# Designing a minibinder against an acylphosphatase

A tryptophan on a helix rich in arginines marks the binding site on this target, an acylphosphatase from a Planctomycetaceae bacterium. The binder is a 76-residue miniprotein. Every structure and binding outcome described here is computed rather than measured.

Target sequence: MRSIPSMCEPELNSLAREVSYFGHVQGVGFRWTTSRIARRHDVVGNVRNEPDGTVTLRVQGPSAVVQAFLDEIASTMSGYITRVETKGIAFQDDLAGFRIIR

Starting binder: QDDDLFEEDDEDDEDLEYIAYNGADRFARRLSRGRARRILRRALRKAERWRRRFREKGLSTRLIDDTIRDIRRYLQ

The two are predicted to dock like this:
């Protein structure tokens, strides 16, 4: 059964990332769009507007899924984003679902 | 007098976040019919504003369209 790349180990290549988006990213539906995209990917985490005008995303899940999720955000919101910073963070066992937080 | 003073960006997005992630039907189950419809109409207006902004910037509105369709289906 070679047609299912992830049939053996669902937890392989999991990661957690914190992503900071710079640009005209507040007031344009960024957090809402991110949450809608998260519905379509097997990820958990949250997204928040920061007082300095940036948006911070924390996301975790299978590595390939997180990468696809981040790629879709970048593509969807490309007109608003001027710079992105990404760092690894500790995996959080208590996250459930995807949320906008304040 | 003050309808333009509110930058209704994503300040009141907790309901929209729930709807975007979980769907309008699941959202409405937690509320009376009248309250659910009031909140969903407000959410719809915000989503329609963002759709217009996305169109103006030449961005895909597909995800916004999906959410608008979901809300409108409930409000039928």
């Amino acid at each position: 059964m070679r047609s299912i790349p992830s049939m053996c180990e669902p937890e392989l290549n999991s990661l957690a990332r914190e992503v900071s988006y710079f640009g005209h990213v507040q007031g344009v539906g960024f957090r809402w769009t991110t949450s809608r995209i998260a519905r379509r990917h097997d990820v958990v985490g949250n997204v928040r507007n920061e007082p300095d005008g940036t948006v911070t995303l924390r996301v975790q899940g299978p590595s390939a899924v997180v990468q696809a999720f981040l790629d879709e955000i970048a593509s969807t919101m490309s007109g608003y984003i001027t710079r992105v910073e990404t760092k690894g963070i500790a995996f959080q066992d208590d996250l459930a679902g995807f949320r906008i937080i304040r | 007098q003050d309808d333009d003073l509110f930058e209704e960006d994503d300040e009141d997005d907790e309901d929209l976040e729930y709807i975007a992630y979980n769907g309008a039907d699941r959202f409405a189950r937690r509320l009376s019919r009248g309250r659910a419809r009031r909140i969903l109409r407000r959410a719809l207006r915000k989503a329609e504003r963002w759709r217009r902004r996305f169109r103006e910037k030449g961005l895909s509105t597909r995800l916004i369209d999906d959410t608008i369709r979901d809300i409108r289906r409930y409000l039928q």

At the start, the binder's Leu16, Ala20, Trp50, Ile64 and Thr67 surround that tryptophan, target Trp32. Each trial mutates the working design, meaning the best binder so far, and is compared with it.

1. How does the variant with glutamate in place of Asp10 and valine in place of Arg53 compare with the working design? Its predicted affinity falls short. Binder Asp10, in helix 1, forms a salt bridge with target Arg31, while binder Arg53, in helix 3, hydrogen-bonds to the target's Gly27 backbone. Valine's side chain cannot make that bond, but the variant has no reliable pose to show which mutation matters.

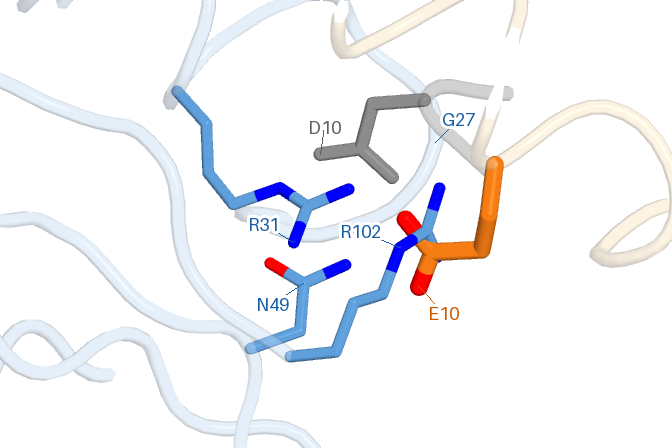
Glutamate (orange) in place of Asp10 (gray), overlaid on the earlier pose, with target Arg31, Asn49 and Arg102 in blue. Dashes in these pictures mark polar contacts in a single prediction; the text counts only contacts that most of the models share.

2. How would you describe the impact of phenylalanine in place of Leu16 and asparagine in place of Phe54? Negative, the prediction suggests. The original leucine lies against target Trp32, and the original phenylalanine against target Met77 and Tyr80. The new contacts are uncertain, though small, polar asparagine seems a poor cover for that hydrophobic patch.

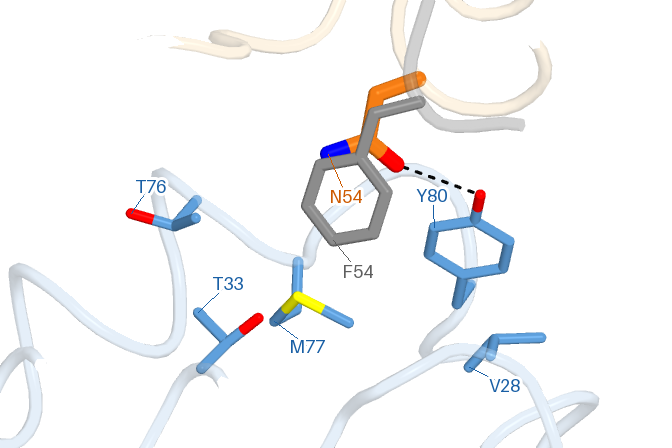
Asparagine in place of Phe54, with target Met77 and Tyr80.

3. Is the variant with glutamate in place of Asp10 and glutamine in place of Asp12 a stronger binder? No, it is predicted to be weaker. Binder Asp12 only grazes target Arg102, whereas Asp10 has its salt bridge and a hydrogen bond to target Asn49. A longer acid may fit those partners badly, although the pose is too uncertain to tell.

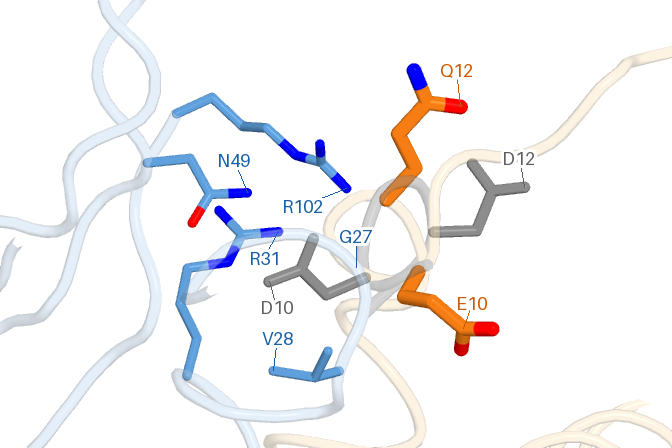
Glutamate in place of Asp10 and glutamine in place of Asp12, overlaid on the earlier pose, with target Arg31 and Arg102.

4. What's the verdict on glutamate in place of both Ala20 and Leu59? Unfavourable, with weaker binding expected. The helix 1 alanine rests against target Trp32 and Arg36, and the loop leucine against target Gly79 and Tyr80. No dependable pose emerges, perhaps because burying charge at these contacts is costly.

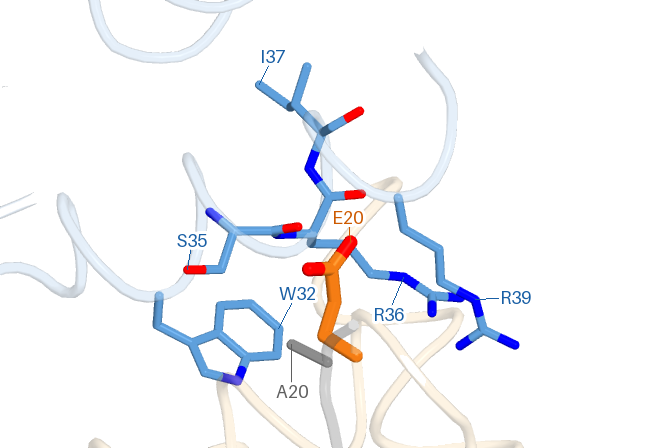
Glutamate in place of Ala20, overlaid on the earlier pose, with target Trp32 and Arg36.

5. How does the variant with alanine in place of Asp10 and glutamate in place of Leu63 compare? It outperforms the working design in predicted affinity, and both mutations are kept. In helix 4, the leucine touches target Arg36 and Ile37. The glutamate meets target Trp32 and forms salt bridges with Arg36 and Arg40, which plausibly outweigh repulsion from target Glu72. The alanine gives up the aspartate's contacts, but binder Glu17 now pairs with target Arg31.

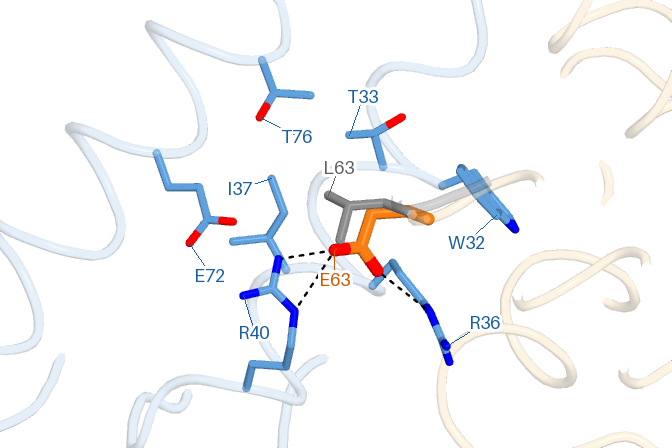
Glutamate in place of Leu63, with target Trp32, Arg36, Arg40 and Glu72.

6. What is the impact of proline in place of Ser32 and leucine in place of Glu63? Most likely negative, by the prediction. Binder Ser32 sits in a loop without steady target contact. Leucine cannot keep the salt bridges to target Arg36 and Arg40, which may explain the unsettled pose, though proline could also distort the loop.

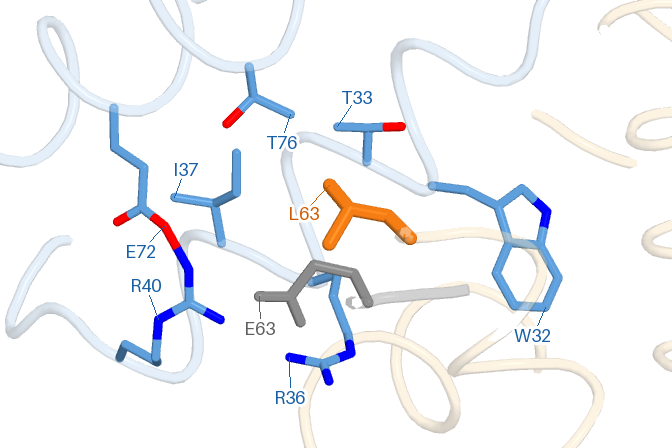
Leucine in place of Glu63, with target Arg36 and Arg40.

7. Do leucine in place of Glu17 and isoleucine in place of Thr67 make a stronger binder? No, modelled binding is weaker. Leucine removes helix 1's acid at position 17, a partner of target Arg31, and isoleucine adds bulk where helix 4 meets target Trp32. Without a trustworthy pose, the cause stays open.

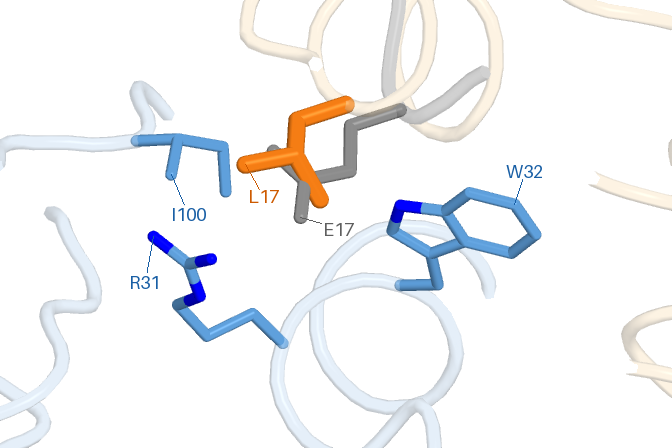
Leucine in place of Glu17, with target Arg31, Trp32 and Ile100.

8. What's the verdict on leucine in place of Glu17 and tryptophan in place of Phe54? Very favourable: predicted binding improves greatly, and both are carried forward. The leucine trades a salt bridge for broader packing across target Trp32, Ser35, Arg36 and Ile100. Position 54 moves from target Met77 and Tyr80 to Trp32, and hydrogen-bonds to the target's Val28 backbone, as phenylalanine's ring cannot. The pose shifts, and binder Asp13 picks up target Arg31. Since the same leucine appears in trial 7, its accompanying mutation evidently matters.

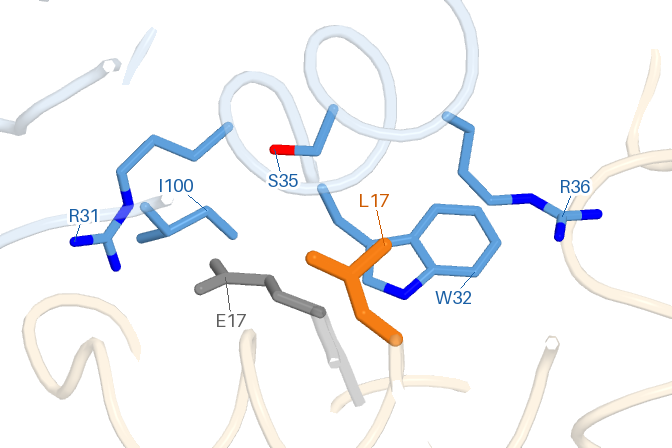
Leucine in place of Glu17, with target Trp32, Ser35, Arg36 and Ile100.

9. How does the variant with alanine in place of Leu17 and glutamine in place of Ile64 measure up? It falls far short in predicted affinity. Of the leucine's partners, alanine retains only target Ile100. Glutamine still touches target Trp32, but is more polar than isoleucine. Lost hydrophobic packing is a likely cause, and the shifted pose also costs binder Arg53 its hydrogen bonds.

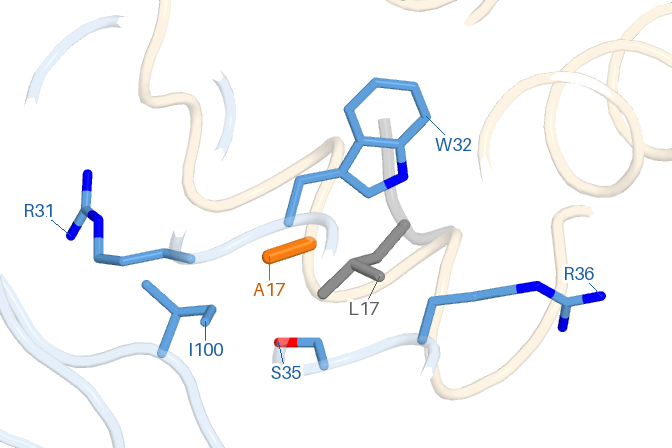
Alanine in place of Leu17, with target Trp32 and Ile100.

10. How would you describe the effect of valine in place of Ala20 and glutamate in place of Arg53? Strongly negative, as computed. Branched valine may crowd target Arg36, where alanine fits, and glutamate cannot replace arginine as a hydrogen-bond donor to target Gly27. Both ideas are tentative, as the variant cannot be placed reliably.

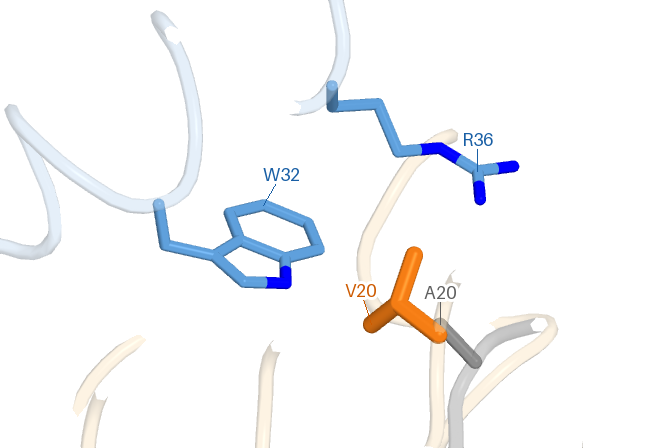
Valine in place of Ala20, with target Trp32 and Arg36.

11. Is binding stronger with tyrosine in place of Glu8 and leucine in place of Tyr21? No, it is expected to be much weaker. The loop glutamate has no lasting target contact, while binder Tyr21 lies against target Arg36 and Arg39. Leucine may suit arginines less well than an aromatic ring does, but its contacts are unresolved.

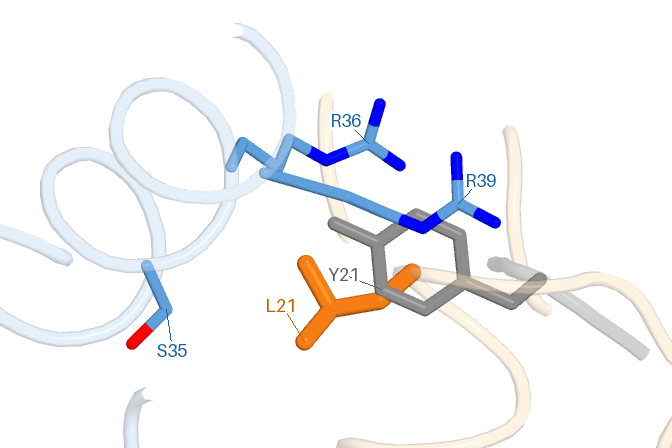
Leucine in place of Tyr21, with target Arg36 and Arg39.

12. What's the verdict on aspartate in place of Glu7 and methionine in place of Leu59? Favourable: modelled binding improves, and both loop mutations join the working design. Where glutamate only brushes target Arg31, aspartate forms a salt bridge. Flexible methionine keeps leucine's contact with target Tyr80 and adds Met77, while binder Phe6 gains packing against target Glu50. Either mutation could account for the gain.

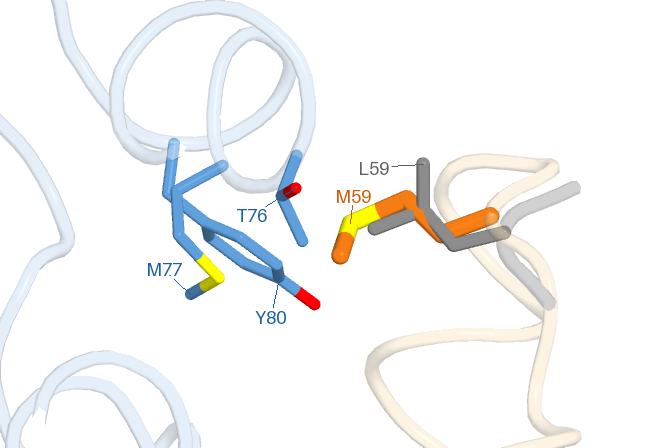
Methionine in place of Leu59, with target Met77 and Tyr80.

13. How does the variant with glutamate in place of Tyr21 and alanine in place of Arg26 compare? It closely matches the working design in predicted affinity and is not adopted. Glutamate loses the packing against target Arg36 but adds a salt bridge to Arg39, apparently an even trade. Binder position 26, in helix 2, has no steady target contact either way.

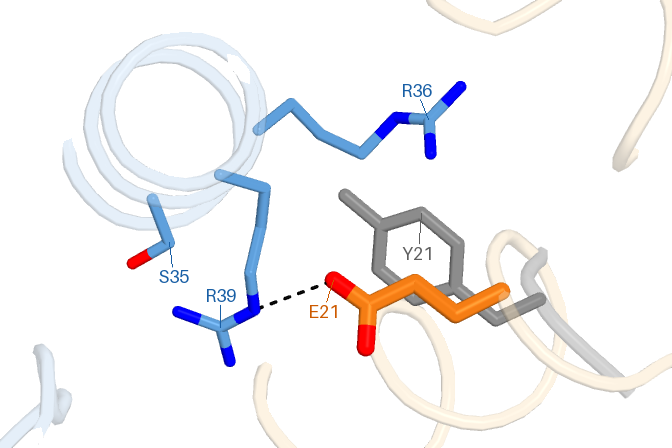
Glutamate in place of Tyr21, with target Arg36 and Arg39.

14. What is the impact of glycine in place of Ala10 and alanine in place of Thr67? Sharply negative, the prediction indicates. Position 10 loses its faint contacts, although position 67 gains packing against target Trp32 and Arg36. The pose shifts, separating binder Asp13 from target Arg31. Glycine's flexibility may loosen helix 1.

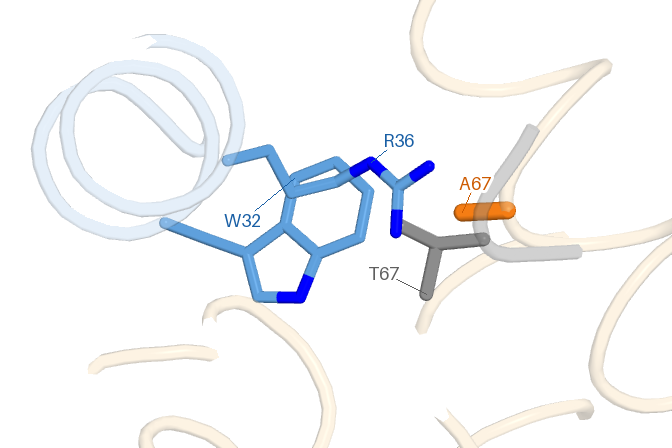
Alanine in place of Thr67, with the old binder overlaid on the new pose, beside target Trp32 and Arg36.

15. Do glutamate in place of Asp9 and phenylalanine in place of Trp54 strengthen binding? No, predicted binding is far weaker. The loop aspartate only skims target Arg31, whereas the tryptophan touches target Trp32 and Tyr80 and hydrogen-bonds to Val28. Losing the larger ring and its donor is the likelier cause, though no clear pose confirms it.

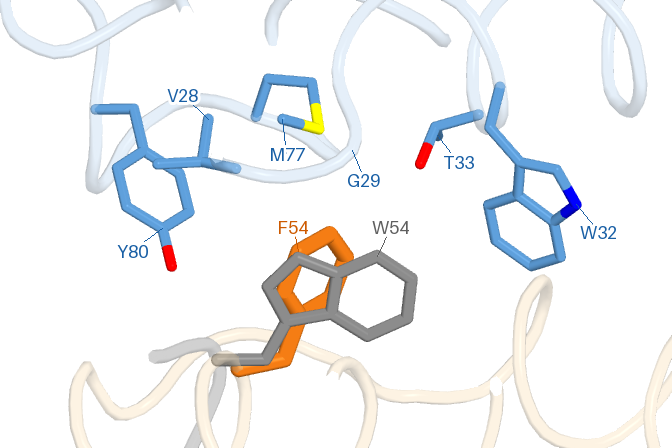
Phenylalanine in place of Trp54, with target Val28, Trp32 and Tyr80.

16. What's the verdict on isoleucine in place of Leu5 and glycine in place of Ala10? Unfavourable, with much weaker computed binding. Both original residues touch the target only lightly, and although binder Phe6 loses target Glu50, the contacts hardly explain so large a drop. The glycine shared with trial 14 again suggests a less stable helix.

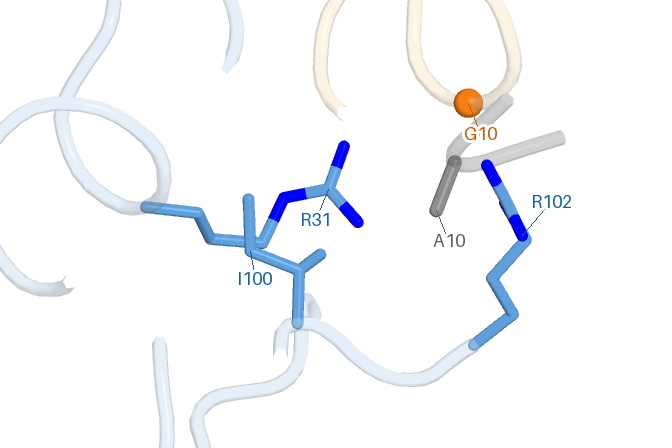
Glycine in place of Ala10, with target Arg31, Ile100 and Arg102.

17. How does the variant with methionine in place of Asp7 and tyrosine in place of Met59 compare? Its predicted affinity falls far below the working design's. Methionine cannot form the salt bridge to target Arg31, and rigid tyrosine may fit poorly against target Met77 and Tyr80. The pose is uncertain, and the two effects cannot be separated.

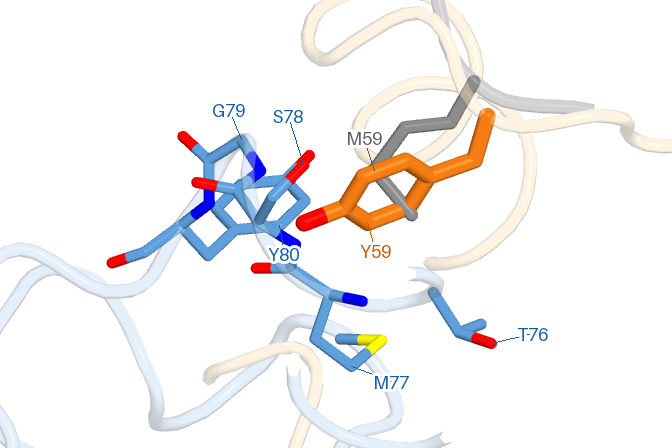
Tyrosine in place of Met59, overlaid on the earlier pose, with target Met77 and Tyr80.

The best design overall comes from trial 12 and is predicted to bind far better than the start. It carries the new residues Asp7, Ala10, Leu17, Trp54, Met59 and Glu63.

Final binder: QDDDLFDEDAEDDEDLLYIAYNGADRFARRLSRGRARRILRRALRKAERWRRRWREKGMSTREIDDTIRDIRRYLQ

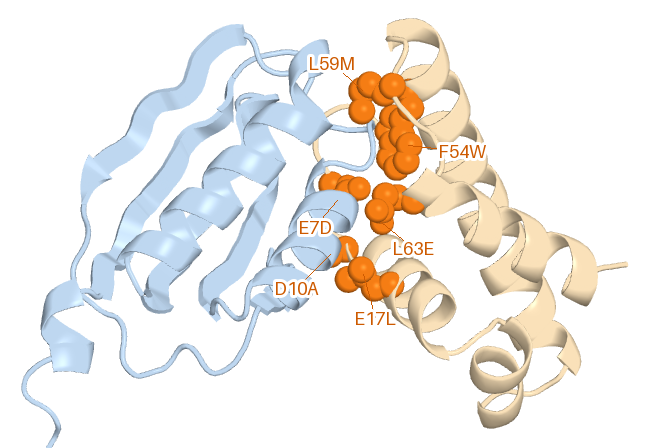
The final complex, with the target pale blue, the binder pale orange and side chains that differ from the start as orange spheres.

The predictions favour enclosing target Trp32 with hydrophobic side chains: binder Leu16, Leu17, Trp50, Trp54 and Ile64. They also favour hydrogen-bond donors at binder positions 53 and 54, facing the backbone of target Gly27 and Val28, and a flexible nonpolar residue at 59, against target Met77 and Tyr80. Around this core, acids at binder positions 7 and 13 pair with target Arg31, and one at 63 with target Arg36 and Arg40. Either tyrosine or glutamate at 21 suits target Arg39.

Because the mutations come in pairs, the cautions are inferences. The predictions weigh against glycine at binder position 10, smaller side chains at 17 or 54, larger ones at 20, replacing Arg53, and removing the acids at 7 or 63.